# Minibinder mutations at the interface with an AbiEi family antitoxin domain

The target is a type IV toxin-antitoxin system AbiEi family antitoxin domain-containing protein from Gammaproteobacteria.

Target sequence: MNDKIASLVDRGVLLPLKKGVYVLGSPWRQQPLCLPLIANNLYGPSCVSLEYALAWHGVIPEGVFTVTSVTSRRAKAYETSLGYYTYQHIPESLVLVGARMESVTEGKGHYLMAGPTKALCDKLLLTRNLRLASLTAMETFLEDDLRVDRAMLKNPEPEVVTQYLSAGHKVPLFRLLGQVLEQWS

Starting minibinder sequence: MKLEKLDKGLIKILRYLKPDSKGSIRVTIESLGGSSFWYRVIINVEGEQITIIVRLDIEDLKKEKFTLR

Predicted complex (target, then binder):
Amino acid sequence: MNDKIASLVDRGVLLPLKKGVYVLGSPWRQQPLCLPLIANNLYGPSCVSLEYALAWHGVIPEGVFTVTSVTSRRAKAYETSLGYYTYQHIPESLVLVGARMESVTEGKGHYLMAGPTKALCDKLLLTRNLRLASLTAMETFLEDDLRVDRAMLKNPEPEVVTQYLSAGHKVPLFRLLGQVLEQWS
Amino acid sequence: MKLEKLDKGLIKILRYLKPDSKGSIRVTIESLGGSSFWYRVIINVEGEQITIIVRLDIEDLKKEKFTLR
């Protein structure tokens, strides 16, 4: 069987995602992949978050090709011909906080995608050496560094920020984030 | 399960992977996240296992196991 699998990969019939896991190549695959669903199922437990989720909600203006996820497991990355999948570690208690079950575009089914507030919280949690001491500094970081469009955050999720704050990591940053998001709503 | 309900490309792959004459393939098909269209097809041949993520137009299938001889 291994020689037959190698032949299918060499001919582009199968495209590897990770060891032992494949998708059909074009033209055998005629429908676009549901990338967040694949990300949930490639390495778990995980939730799509960070830049990909921010872009997906229209909160930042960039197109994001890397499918970025958070996980309670060790960090991982898969470089595939169909794009990059990354998984960054956050505490287990936070993986599902602010996560939404989004419907697959066609038919039934769901995948886990961070809401806008979770995506921001995860980004703050994972940004190294971030020191912000005022509401103005937090606003500047969100709008200038992360390029957040405040108009896309008129419906904040304060319970999500409270749960991140209660986890005890970077408490001053999450207190500032909560205050800024409240002012922006 | 009727093989005709599977994607034609997947059927060709399964037949290609099947061992000669008296060998068999065990197949498990599971929905991804309850999707009506996206499935994990787990193929076991001679103690080796691979997974293919594929679109199948099979309504309301959660999990199916079968053997190809």

Every structure and every effect on binding described here is a computational prediction, not a measurement.

## Helix 1 and the strands

The first candidate introduces p.Leu17Asn into the binder and is predicted to destabilize the complex severely. In the starting design, Leu17 of helix 1 rests against target Lys4 and Ile5, whereas the mutant cannot be placed reliably on the target. A polar amide is probably a poor partner for isoleucine and the aliphatic stem of lysine. The starting design remains the best design so far, the parent and reference for each candidate until one improves on it.

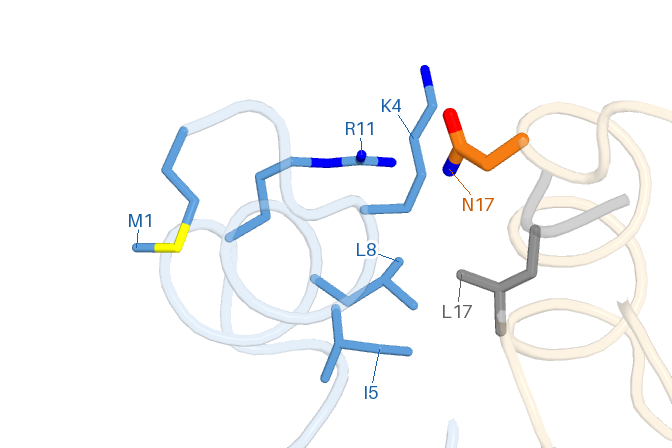
The p.Leu17Asn site near target Lys4, Ile5 and Leu8, with the old side chain gray, the new one orange and target residues blue. Each close-up shows one of several predicted models, with close polar atoms joined by dashes; only those that persist from model to model count as bonds in the text.

With p.Ile53Leu, in strand 3, predicted binding is essentially unchanged. Both isomers touch target Val21 and form a backbone hydrogen bond with target Tyr22, although binder Thr51 loses its contact with Val21. The site appears to accept either branching pattern, and Ile53 is retained.

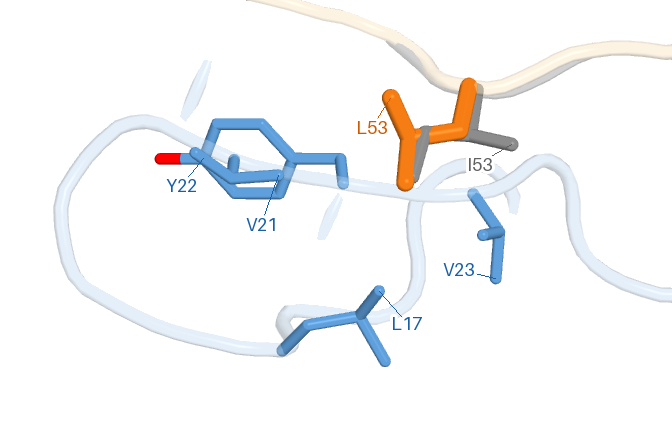
The p.Ile53Leu site with target Leu17, Val21, Tyr22 and Val23.

The predicted effect of p.Arg40Val, in strand 2, is negative. Arginine forms a hydrogen bond with target Asn41, but valine makes no persistent contact with the target. Its short side chain has no hydrogen bond donor, which plausibly accounts for the loss.

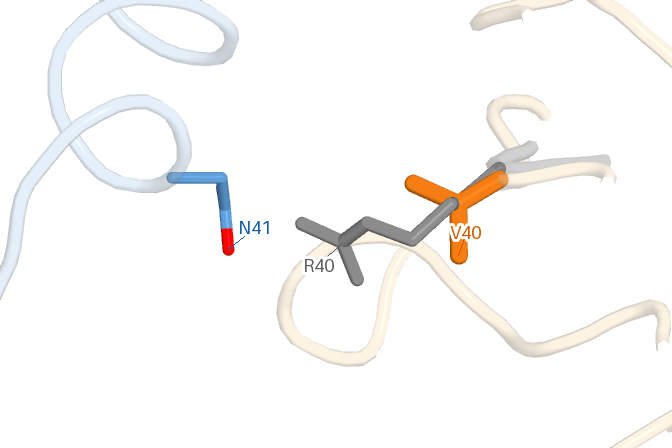
The p.Arg40Val site with target Asn41.

For p.Leu17Glu, predicted binding is greatly reduced. The leucine's contacts with target Lys4 and Ile5 give way to an uncertain binding mode. Although glutamate could in principle pair with lysine, this result and that for asparagine suggest that the position needs nonpolar surface.

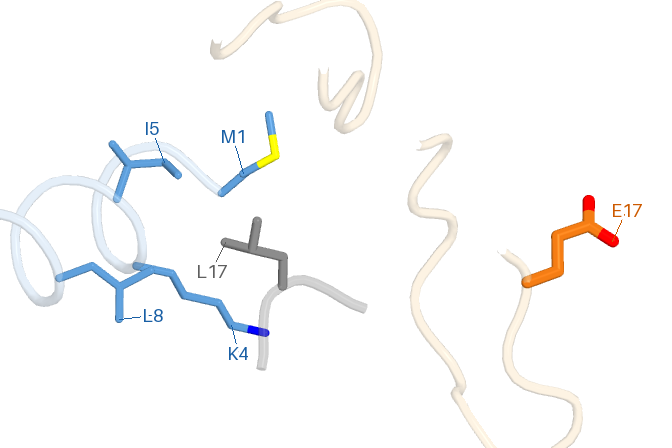
The p.Leu17Glu variant laid onto the earlier design's pose, with target Met1, Lys4, Ile5 and Leu8.

## The loops and strand 3

The loop mutation p.Leu32Trp has a strongly negative predicted effect. Tryptophan keeps the leucine's contacts with target Leu37 and Asn41 and also reaches Ile38. Nearby, however, binder Gly33 loses its backbone hydrogen bond with target His110, binder Trp38 leaves target Pro32, and binder Phe37 shifts from target Glu106 to Lys108. The bulky indole may gain its extra contact at the cost of displacing the loop.

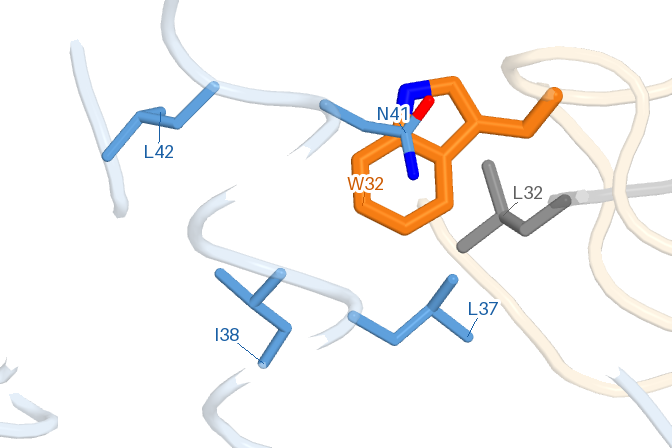
The p.Leu32Trp site with target Leu37, Ile38, Asn41 and Leu42.

A candidate combining p.Leu17Gly, p.Ile53Leu and p.Asp60Glu is predicted to destabilize the complex greatly. No dependable placement emerges, so the former contacts, including the salt bridge from binder Asp60 to target Lys108, cannot be followed. Since p.Ile53Leu is neutral alone and position 17 has already proved sensitive, glycine is the likeliest cause, though the mutation at position 60 may contribute.

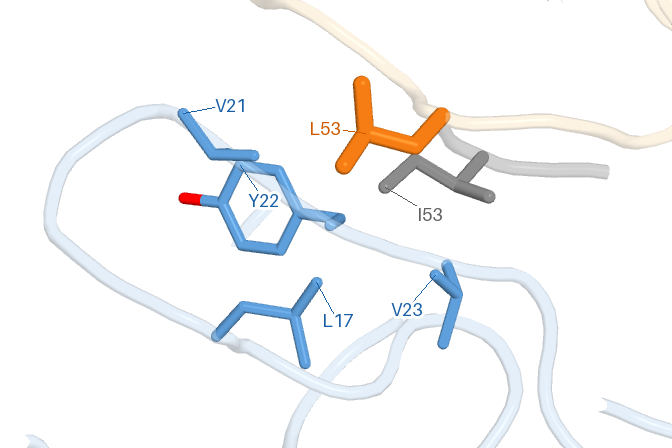
The p.Ile53Leu site of this candidate, with target Leu17, Val21, Tyr22 and Val23.

Predicted binding is sharply reduced by p.Ile52Arg. Ile52 of strand 3 lies against target Leu14 and Leu24, and with arginine the position of the binder becomes uncertain. Burying a long, charged side chain against these leucines would presumably be costly.

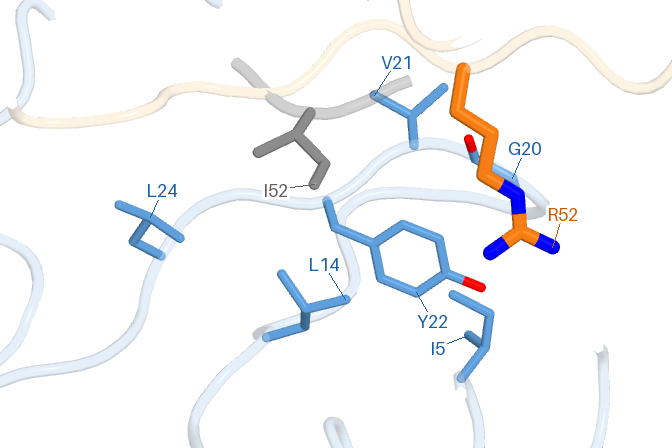
The p.Ile52Arg variant laid onto the earlier design's pose, with target Leu14, Tyr22 and Leu24.

The loop mutation p.Asp7Ser is predicted to stabilize the complex. Aspartate only grazes target Leu24 and Trp28, and serine is similarly marginal beside Leu24 and Gln30. Elsewhere, binder Ser35 and Ser36 gain hydrogen bonds to the backbone of target His110 and Gly109, respectively, while binder Gly33 loses its bond to His110 and binder Leu32 leaves target Leu37. Removing a charge near a hydrophobic surface may help, but the local contacts do not explain the gain. This candidate becomes the best design so far.

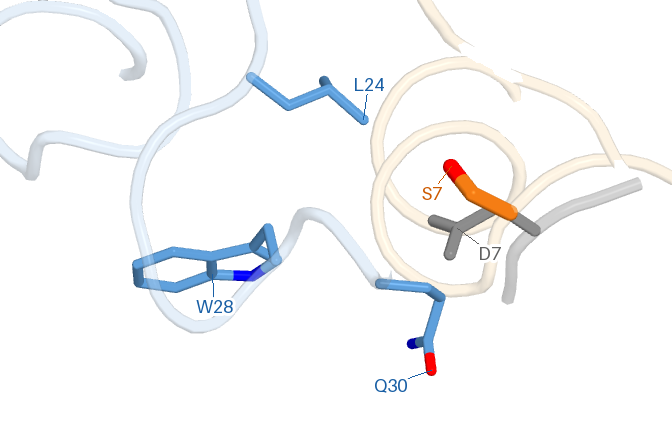
The p.Asp7Ser site with target Leu24, Trp28 and Gln30.

Together, p.Ser35Ala, p.Ser36Tyr and p.Ile50Met have a large negative predicted effect. The hydrogen bonds from both serines to the target backbone disappear: alanine barely reaches the surface, and tyrosine leans on target Lys108. Met50 keeps the isoleucine's partners, target Ile5 and Tyr22, while binder Leu17 loses contact with Ile5. Disruption of the loop is a reasonable explanation, but the mutations cannot be separated.

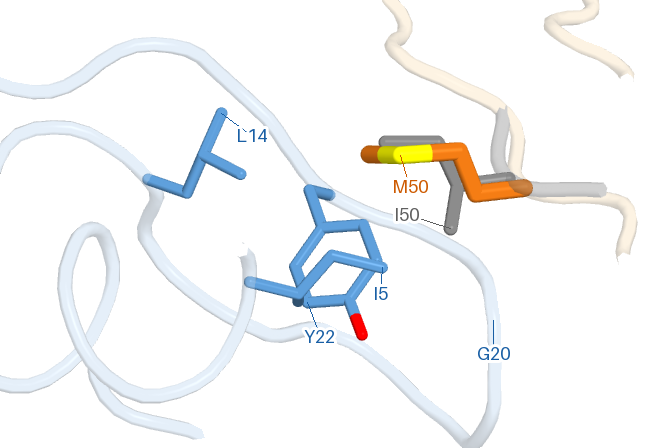
The p.Ile50Met site with target Ile5, Leu14, Gly20 and Tyr22.

## Strands 2 and 3

With p.Val45His, in strand 2, predicted binding is reduced. Histidine touches target Met1 just as valine does, but the binder loop reverts toward its starting contacts and gives up the hydrogen bonds gained with p.Asp7Ser. A polar ring may suit methionine less well than valine does, although its link to the loop rearrangement is unclear.

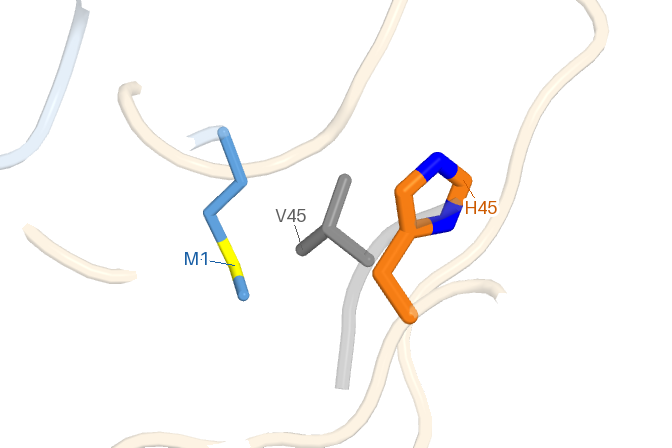
The p.Val45His site with target Met1.

The predicted effect of p.Arg55Tyr, in strand 3, is positive. Arginine contacts target Gln31 and Lys108, which places its positive charge close to that of the lysine. Tyrosine instead lies against target Gln30 and Gln31, and relief of the repulsion probably contributes to the gain. Binder Ser7 also settles against Gln30 and binder Tyr16 forms a hydrogen bond with the target's Ser7, while binder Ser36 loses its bond to target Gly109. The mutation joins p.Asp7Ser in the best design so far.

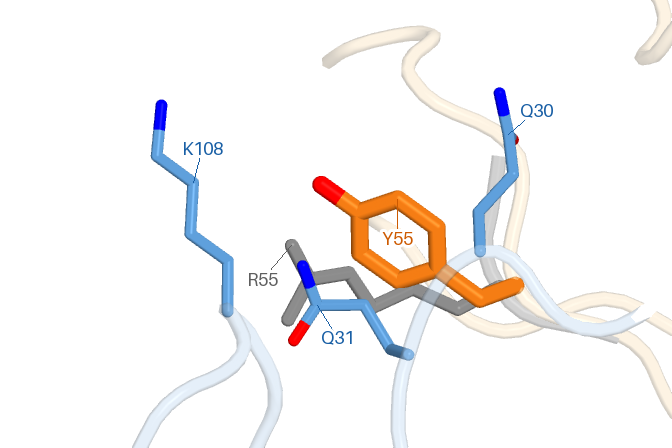
The p.Arg55Tyr site with target Gln30, Gln31 and Lys108.

The combination of p.Val45Ile, p.Ile50Met and p.Ile53Thr is predicted to destabilize the complex substantially. The binder adopts a different orientation, with Ile45 reaching target Lys4 as well as Met1, and Met50 abandoning target Gly20 and Tyr22 for Met1 and Asn2 while keeping Ile5. Thr53 forms backbone hydrogen bonds with target Gly20 and Tyr22 but lacks the isoleucine's contact with Val21. Strand 3 seems to have slipped along its partner, though no single mutation can be held responsible.

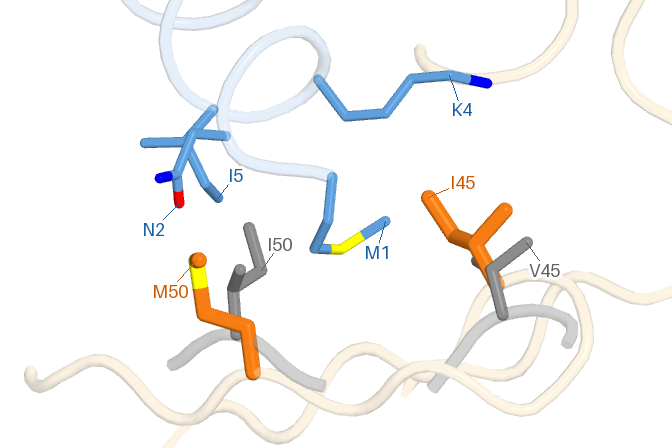
The p.Ile50Met and p.Val45Ile sites, with the old binder laid onto the new pose beside target Met1, Asn2, Lys4 and Ile5.

## The loop at positions 32 to 37 and the surrounding structure

Predicted binding is effectively unchanged by p.Gly34Phe. Glycine only brushes target His110, whereas phenylalanine lies against Met101, His110 and Leu112 and forms a hydrogen bond to His110 through its backbone. The added contacts yield no evident benefit, perhaps because the loop loses the conformational freedom of glycine. The best design so far stays as it is.

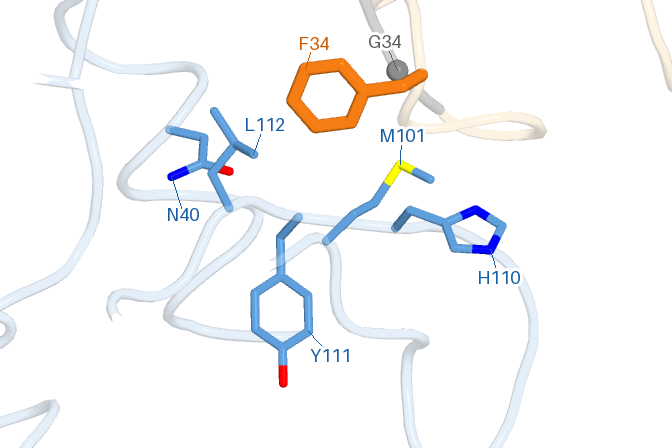
The p.Gly34Phe site with target Met101, His110, Tyr111 and Leu112.

For a candidate carrying p.Ser35Asp, p.Val45Leu and p.Ile53Tyr, the predicted effect is strongly negative. Asp35, like the serine in its parent, makes only glancing contact, and Leu45 stays on target Met1. Tyr53 extends beyond target Val21 to Leu17, Val23 and Asn41, forming a hydrogen bond to the Asn41 backbone, while binder Arg40 loses its own bond to that backbone and engages Asn41 differently. Crowding by tyrosine or the new charge in the loop could be responsible, but the contacts do not settle the matter.

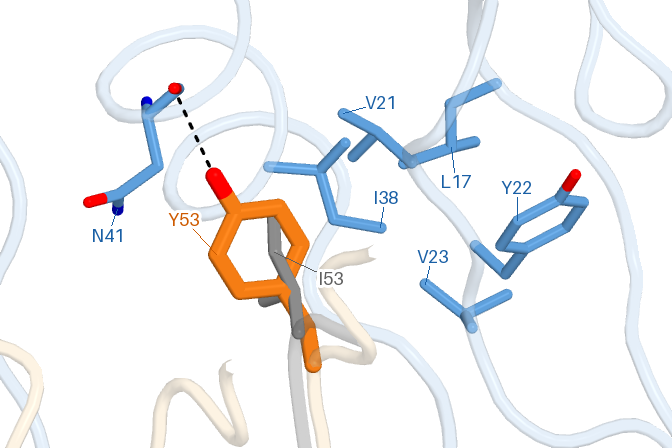
The p.Ile53Tyr site with target Leu17, Val21, Val23 and Asn41.

When p.Leu10Ile, p.Gly34Phe and p.Glu48Val are introduced together, predicted binding is improved. Ile10 in helix 1 comes into light contact with target Leu24, which leucine does not steadily reach. Phe34 covers target Met101, His110, Tyr111 and Leu112, and Val48 in strand 3 offers target Met1 a nonpolar neighbor in place of a carboxylate. Helix 1 also readjusts: binder Lys12 meets target Trp28 and binder Ile13 gains target Leu8 and Leu14, while the helix loses backbone hydrogen bonds to Lys4 and the contact of Leu17 with Ile5. As p.Gly34Phe is neutral alone, the gain probably requires at least one of its companions. All three are carried into the best design so far.

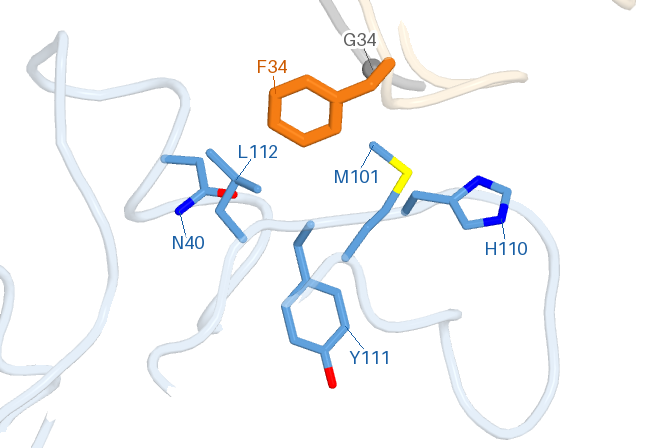
The p.Gly34Phe site of this candidate, with target Met101, His110, Tyr111 and Leu112.

The set p.Glu46Lys, p.Ile50Leu and p.Val54Ile is predicted to destabilize the complex severely. In the parent, these positions contact target Met1, target Ile5 and Tyr22, and target Leu24, respectively, but the mutant has no well-defined binding mode. Either the charge reversal or the reshaped hydrophobic face of strand 3 could be the cause.

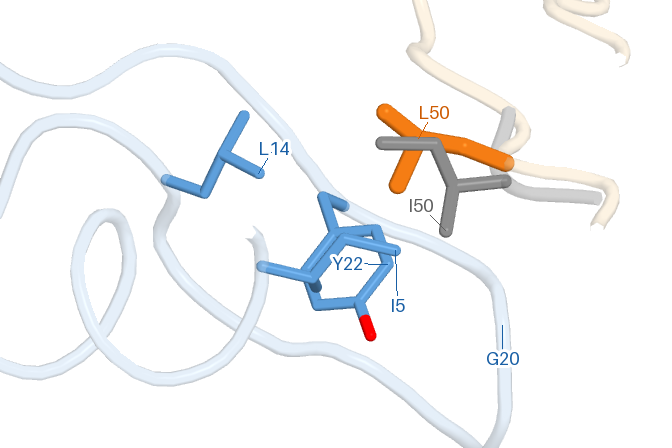
The p.Ile50Leu site with target Ile5, Leu14, Gly20 and Tyr22.

## Helix 1 and the following loop

The predicted effect of p.Arg15Lys, in helix 1, is neutral. Neither side chain engages the target consistently and the positive charge is conserved, so there is presumably little for the mutation to alter. Arg15 is kept.

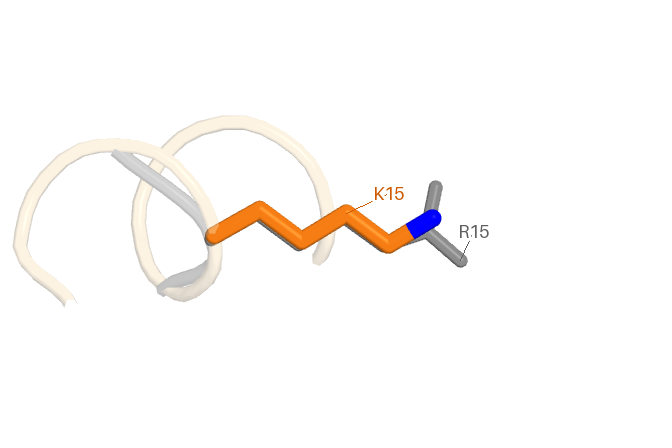
The p.Arg15Lys site, with no target residue close enough to be drawn.

With the loop mutation p.Gly23Asp, predicted binding is about the same. Neither residue makes lasting contact with the target. Binder Lys18 regains a backbone hydrogen bond to target Lys4 while binder Lys12 approaches the like charge of target Arg11, and these changes may offset each other. The mutation is not adopted.

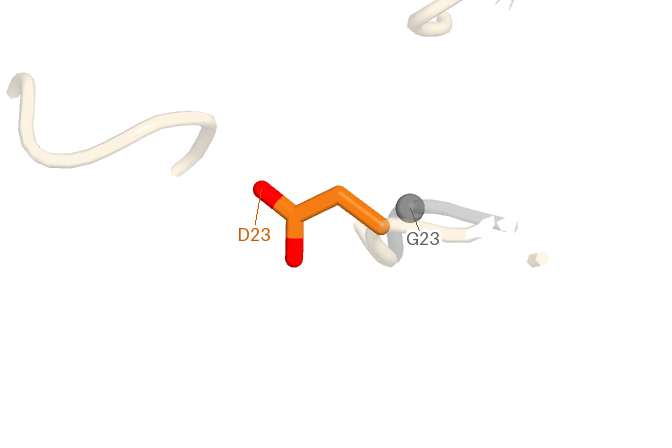
The p.Gly23Asp site, with no target residue close enough to be drawn.

## The interface as a whole

The best design overall carries p.Asp7Ser, p.Leu10Ile, p.Gly34Phe, p.Glu48Val and p.Arg55Tyr. Its predicted binding is greatly improved over that of the starting design, and its interface is modelled with confidence.

Final minibinder sequence: MKLEKLSKGIIKILRYLKPDSKGSIRVTIESLGFSSFWYRVIINVEGVQITIIVYLDIEDLKKEKFTLR

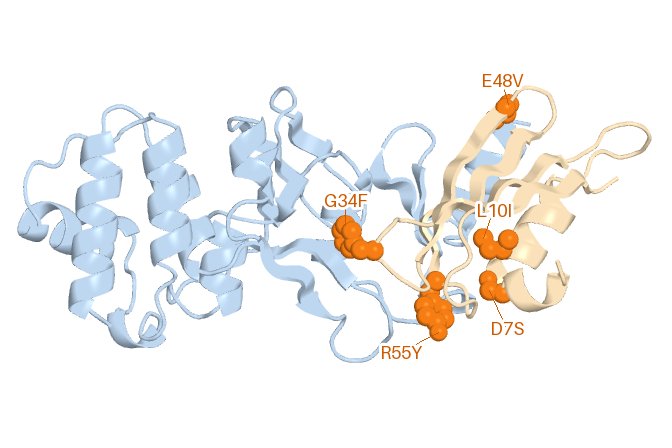
The final complex, with the target pale blue, the binder pale orange and side chains that differ from the start shown as orange spheres.

The predictions favor a binder whose strand 3 pairs with the backbone of target Gly20 and Tyr22 through positions 51 and 53, with aliphatic side chains at 50, 52, 53 and 54 covering target Ile5, Leu14, Val21 and Leu24. Position 53 accepts isoleucine or leucine. Isoleucine is the safest choice at 50, although its replacements appear only in combinations. Binder Ile13, Tyr16 and Leu17 cover the target's N-terminal helix, and valines at 45 and 48 flank target Met1.

On the loop side, the predictions favor leucine at 32 and the long hydrogen bond donor arginine at 40, both beside target Asn41. Phenylalanine is accommodated at 34, near target Met101 and Leu112, without a benefit of its own. Uncharged residues are preferred at 7 and 55, where serine and tyrosine meet target Gln30.

The changes to avoid are polar or charged residues at 17, arginine at 52, tryptophan at 32, valine at 40, histidine at 45, and a positive charge at 55 beside target Lys108. Added contacts are not sufficient in themselves, and a larger side chain appears to be a liability when it disturbs the interactions of its neighbors.